Biochemist: A phenylalanine on a strand marks the binding site of our target, a HesB family protein from Cytophagales.

The target sequence is: MKLPLTVTSEALEATRQIIASKQIPKKYGLRIGIRGKGCAGSQQFLLGFDTATEQDHEYTLEGLPVYIDKAHLMYVIGLELAYETDDEGNQGFTFNNPKG

The starting minibinder, 83 residues long, is: GRYEIELYNSGMSAEELLKEVLRSRLVEAGVDKKEAERAVNEIFKEMERFPGKPVSEDFRVALEAKSVEEFKRLVREELAKLR

Computed backbone of the complex, before any changes:
Amino acid sequence: MKLPLTVTSEALEATRQIIASKQIPKKYGLRIGIRGKGCAGSQQFLLGFDTATEQDHEYTLEGLPVYIDKAHLMYVIGLELAYETDDEGNQGFTFNNPKG
Amino acid sequence: GRYEIELYNSGMSAEELLKEVLRSRLVEAGVDKKEAERAVNEIFKEMERFPGKPVSEDFRVALEAKSVEEFKRLVREELAKLR
């Protein structure tokens, strides 16, 4: 199954470093989704590590399992997960429009 | 999830970013920016009628629409599967 979004090389490397440093168990995969649902649809992106459920689509990215809840899929199709550094040297994950 | 990663850039909601993605794809295909904005907003009103329903991976085809008419048709076809 092809991953529905782009994950940059930097984001994948940062993910692997977190897995190693936090000793995340092998049965956990990268969870990409949304949380928080207001009346105006104020959903925020969720990024983390979790085990799969029957509600997930399951993908593999260069050996890394990736889980996306079927109900969240449309919100992440076509995005880019990146790992960016700002002008102050702070680093973190962000979701972007790859077309800019 | 059990282990959460804090996001660096959290100023835009998931819905806002998806709307931007869809608008930019329509503009890339030659649709006027205001027309693309109206079309995406109209479609999101229709999508709100199906809260929490699973969508198929076939929603990817809406990213490749070449016109507003095609975009609306493709999304509406996918929404019809949810009933």

Structural biologist: These structures and outcomes are all predictions, so experiments might show something different. Each candidate is built on the current lead, initially the starting design, and only improvements carry forward.

Biochemist: Take the candidate with A14S and E20A. Does binding drop?

Structural biologist: Yes, predicted binding drops. In the binder's first helix, Ala14 rests against target Gln43 and Phe45, with a backbone hydrogen bond to Gln43. Serine keeps only the Phe45 contact. Binder position 20 just grazes target Asn97 either way, so losing Gln43 may be the cause, though neither substitution is tested alone.

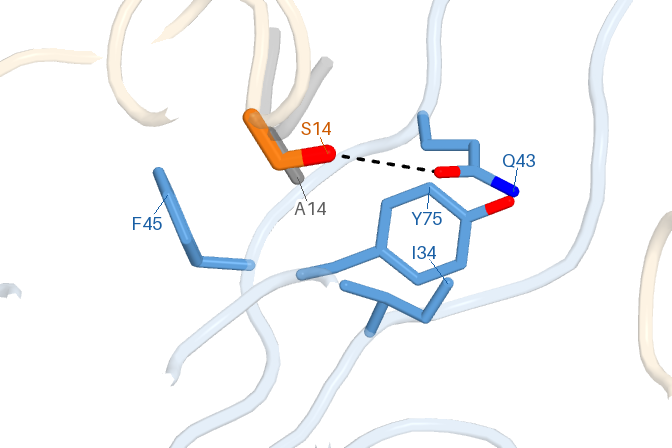
A14S is shown with the old side chain gray, the new one orange, and target Ile34, Gln43, Phe45 and Tyr75 blue. Dashes in these pictures mark polar contacts in a single prediction; the discussion ignores those that don't recur across predictions.

Biochemist: Is binding better after Y3V, or not?

Structural biologist: Not better; it's predicted to be about the same. Tyr3, on the binder's strand, lies against target Ile24, Pro25, Tyr28 and Phe49. Valine keeps Ile24, Phe49 and the backbone bond to Phe49, which apparently suffices.

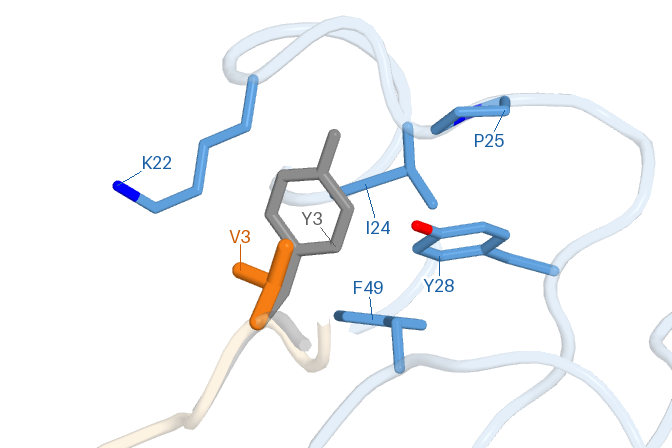
Y3V is shown with target Ile24, Pro25, Tyr28 and Phe49.

Biochemist: Could Y8N with K53I boost binding?

Structural biologist: No, computed binding stays level. The binder's loop residue Tyr8 hydrogen-bonds to target Asp86. Asparagine bonds instead to target Thr94 and the backbones of Glu84 and Gly92, perhaps an even trade. Binder loop position 53 only skims the target with either residue.

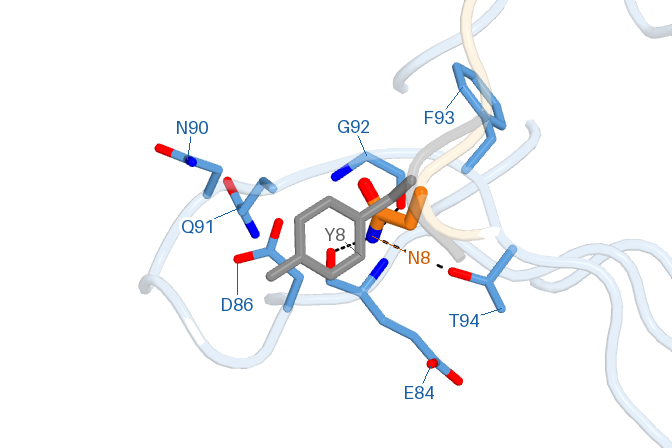
Y8N is shown with target Glu84, Asp86, Gly92 and Thr94.

Biochemist: Does the candidate with E4D and E15I gain or lose affinity?

Structural biologist: Neither; predicted affinity is conserved. On the binder's strand, the shorter Asp4 keeps the salt bridge to target Arg35 but leaves Leu46. In the first helix, Ile15 settles against target Tyr75, which glutamate hardly reaches.

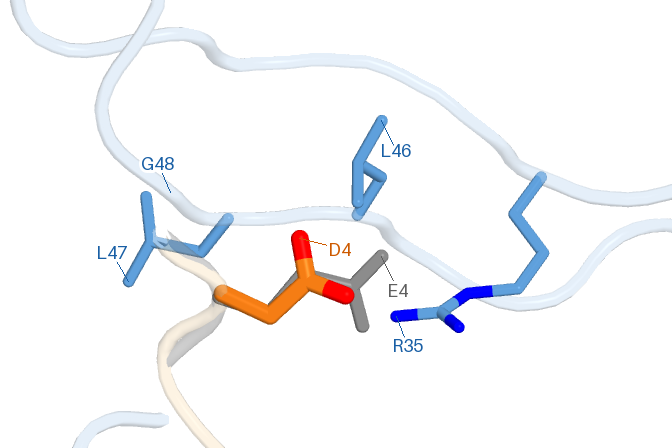
E4D is shown with target Arg35 and Leu46.

Biochemist: Could Y8A cost the binder some grip?

Structural biologist: No, the modelled grip stays as before. Alanine gives up target Asp86 and Asn90 but retains Gly92 and the backbone bond to Phe93. Tyrosine's hydrogen bond seems to bring little net benefit.

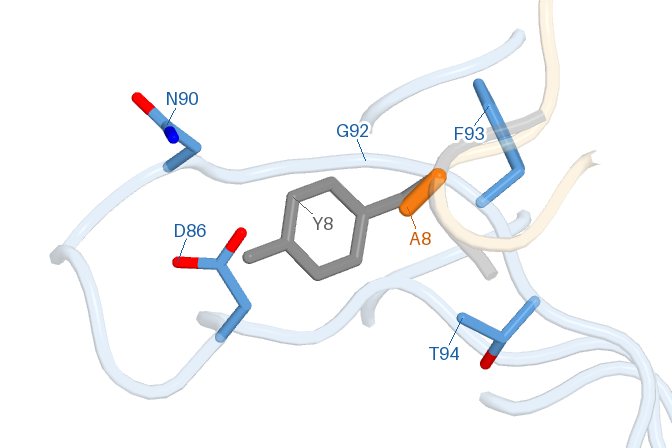
Y8A is shown with target Asp86, Asn90, Gly92 and Phe93.

Biochemist: Does S10L improve complementarity at the interface?

Structural biologist: No, predicted binding is essentially unchanged. The binder's loop residue Ser10 has no lasting target contact, while leucine reaches target Phe45. An extra hydrophobic contact doesn't always pay.

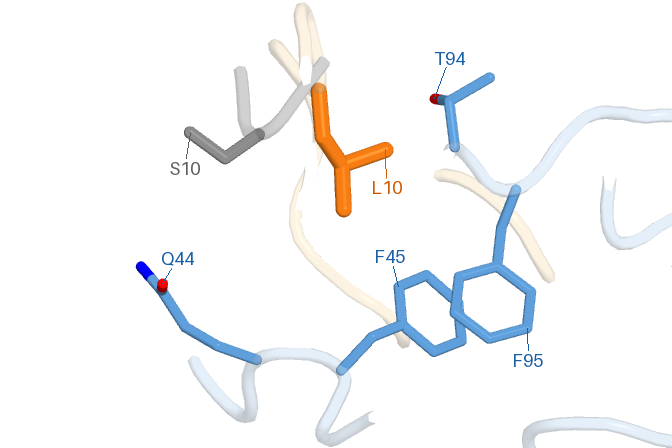
S10L is shown with target Phe45 and Phe95.

Biochemist: Judge Y3H with P54Y: does binding drop?

Structural biologist: Yes, it's predicted to drop. Binder His3 loses target Pro25, and nearby binder Ile5 loses target Ile18. In a binder loop, Tyr54 keeps proline's contact with target Lys70, adding Ala71 and a hydrogen bond to Gln55. Since valine is tolerated at position 3, histidine's polarity may matter more than its size, but either substitution could be responsible.

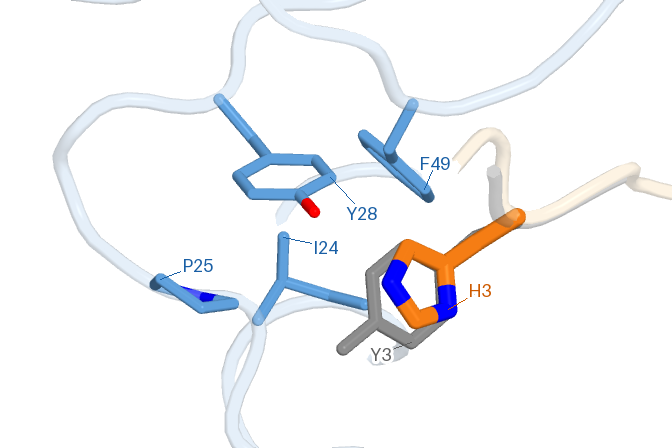
Y3H is shown with target Ile24, Pro25, Tyr28 and Phe49.

Biochemist: Is binding better after L7V and E28V?

Structural biologist: Not better; the prediction hardly moves. Shortening the binder's loop residue Leu7 sheds target Phe45 and Phe93 but keeps Leu47 and Phe95. In the first helix, Val28 loses glutamate's salt bridge to target Lys99. Binder Asn9 picks up target Phe45, but the contacts don't really explain this tolerance.

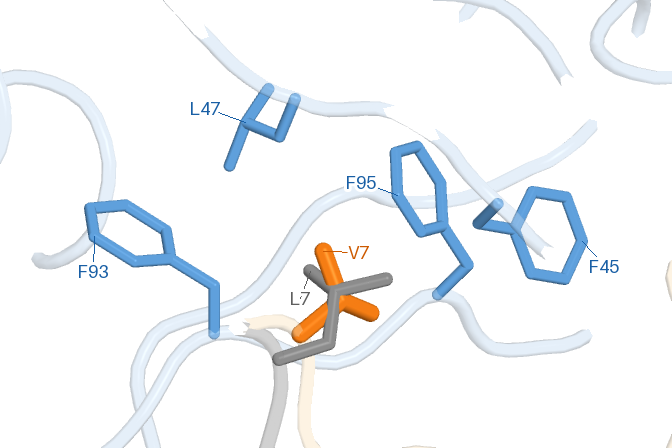
L7V is shown with target Phe45, Leu47, Phe93 and Phe95.

Biochemist: Could Y8L boost binding?

Structural biologist: Yes, it's expected to, and this becomes the current lead. Leucine forfeits the hydrogen bond to target Asp86 but keeps the backbone bond to Phe93 and extends its packing to Glu84 and Gln91. Binder Met12 also meets target Phe45. With asparagine and alanine both neutral, I infer that a branched, nonpolar side chain fits this surface more closely.

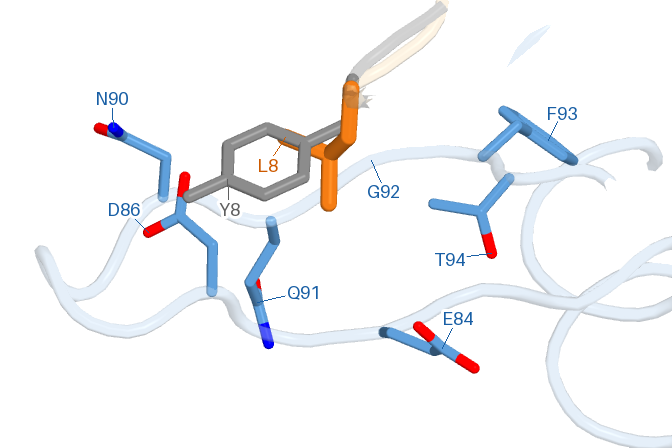
Y8L is shown with target Glu84, Asp86, Gln91 and Phe93.

Biochemist: Does A14Y with R60W gain or lose affinity against the current lead?

Structural biologist: It loses predicted affinity. Binder Tyr14 reaches target Ile34, Gly38 and Tyr75 but lacks alanine's backbone bond to Gln43. In the third helix, Trp60 still touches target Pro4 and Ile77 but lacks arginine's hydrogen bond to the Lys2 backbone. Either bulky ring may disturb how the binder sits.

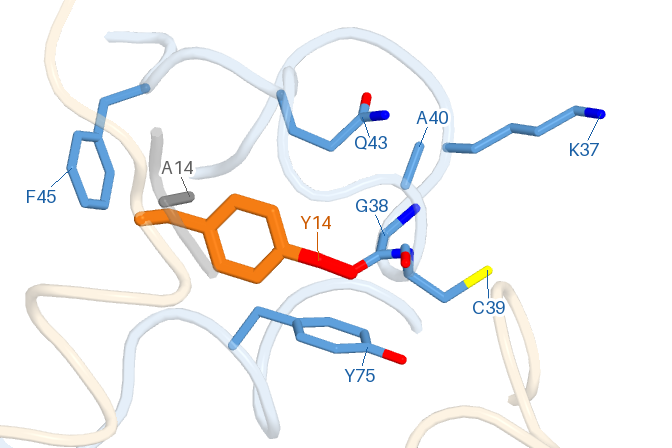
A14Y is shown with target Gly38, Gln43, Phe45 and Tyr75.

Biochemist: Could S13D with L18Q cost some grip?

Structural biologist: No, the modelled grip tightens, and both join the current lead. Leu18, in the binder's first helix, leans on target Tyr75. Glutamine instead hydrogen-bonds to the backbones of target Met74 and Ile77, which a leucine side chain cannot do. Binder loop position 13 stays peripheral, though aspartate might stabilize the start of the helix. Their shares can't be separated.

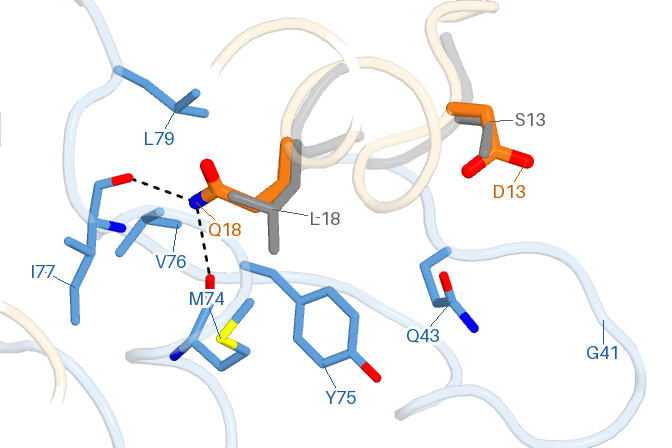
L18Q and S13D are shown with target Gln43, Met74, Tyr75 and Ile77.

Biochemist: Does E15G improve complementarity?

Structural biologist: No, computed binding is about the same. Glycine largely gives up glutamate's contact with target Tyr75, while binder Phe44 gains one, possibly compensating.

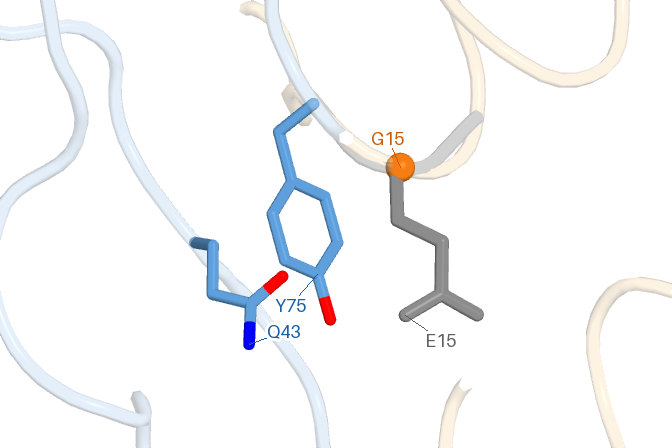
E15G is shown with target Gln43 and Tyr75.

Biochemist: Consider R25Y with K72I. Does binding drop?

Structural biologist: No, predicted binding climbs, and both carry forward. In the binder's first helix, Arg25 only brushes target Gly78. Tyrosine hydrogen-bonds to that backbone and lies against Gly78, Pro98 and Lys99, a plausible seat for a flat ring. Binder position 72, in the fourth helix, has no stable target contact either way. Tyr25 is thus the likelier contributor, though it isn't tested alone.

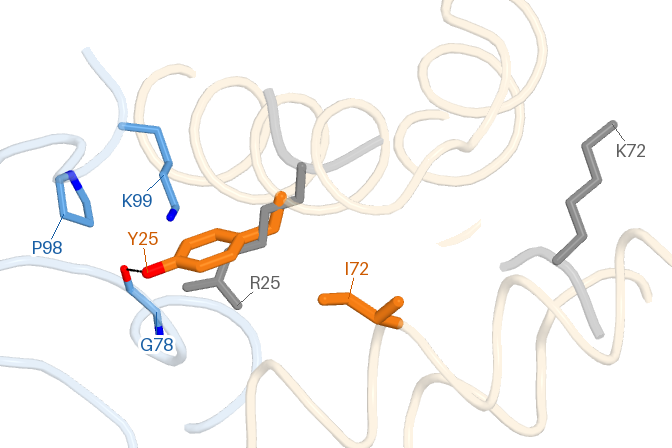
R25Y and K72I are shown with target Gly78, Pro98 and Lys99.

Biochemist: Is binding better after L8Y and Y25K, or not?

Structural biologist: It's predicted to be far worse. Binder Tyr8 regains its bond to target Asp86 but loses Glu84, Asn90 and Gln91. Binder Lys25 keeps none of tyrosine's contacts, and its charge may be unwelcome near target Lys99. Undoing the earlier leucine gain and vacating this patch probably both hurt.

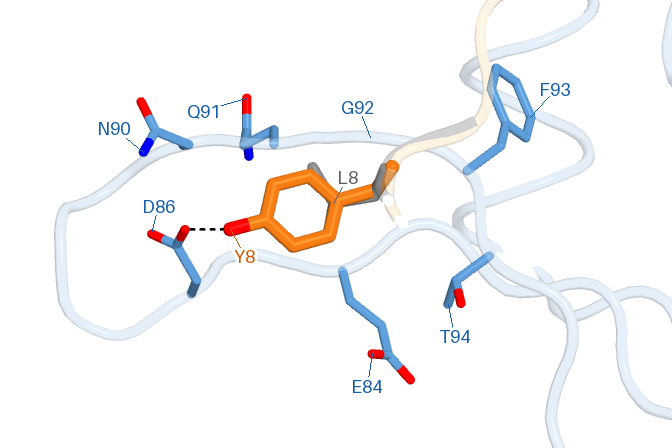
L8Y is shown with target Glu84, Asp86, Asn90 and Gln91.

Biochemist: Could E4Y with M12Q boost binding?

Structural biologist: No, the pair is expected to reduce it. In the binder's loop, Gln12 keeps methionine's contacts with target Phe45 and Phe95 and adds hydrogen bonds. But binder Tyr4 loses the salt bridge to target Arg35, which passes to binder Glu6. Binder Tyr3 also releases target Phe49, while binder Ile5 switches its backbone bond from target Leu47 to Phe49. That suggests the strand slips out of register, though neither substitution is isolated.

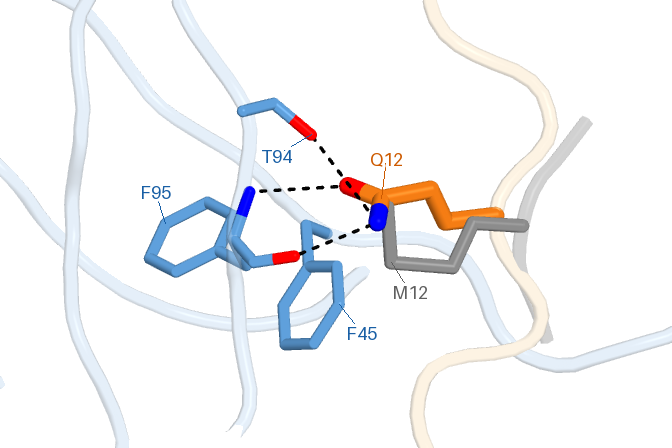
M12Q is shown with target Phe45, Thr94 and Phe95.

Biochemist: Does the F71W candidate gain or lose affinity?

Structural biologist: Neither; predicted affinity holds. Phe71, in the binder's fourth helix, touches target Met74 and Ile77. Tryptophan keeps only Met74, so the larger ring seems to offer nothing extra.

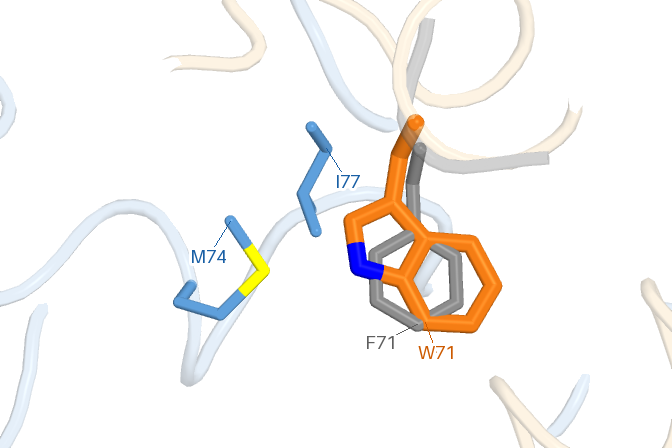
F71W is shown with target Met74 and Ile77.

Biochemist: Which design is best overall?

Structural biologist: The one carrying Y8L, S13D, L18Q, R25Y and K72I. It's predicted to bind far better than the start, with a confidently modelled interface.

Its sequence is: GRYEIELLNSGMDAEELQKEVLRSYLVEAGVDKKEAERAVNEIFKEMERFPGKPVSEDFRVALEAKSVEEFIRLVREELAKLR

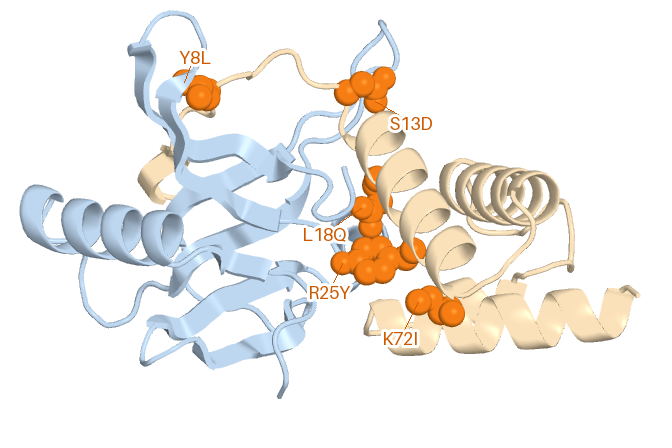
The final complex shows the target pale blue, the binder pale orange, and side chains changed from the start as orange spheres.

Biochemist: So what does this target want from a binder?

Structural biologist: The predictions favor a binder strand paired with target Leu47 and Phe49, with hydrophobic side chains at positions 3 and 5 and an acid at 4 facing target Arg35. Binder Leu7, Met12 and Leu17 cover target Phe45 and Phe95, though Leu17, like Ile5, is never varied.

The clearest preference is for leucine at binder position 8. Paired substitutions also favor a small alanine at 14, a glutamine at 18 that bonds to the target's backbone, and a tyrosine at 25 that both bonds and packs. The predictions argue against lysine at 25, bulky rings at 14 and 60 together, and changes that shift the strand pairing or break the backbone bond to target Gln43, even when they add contacts elsewhere.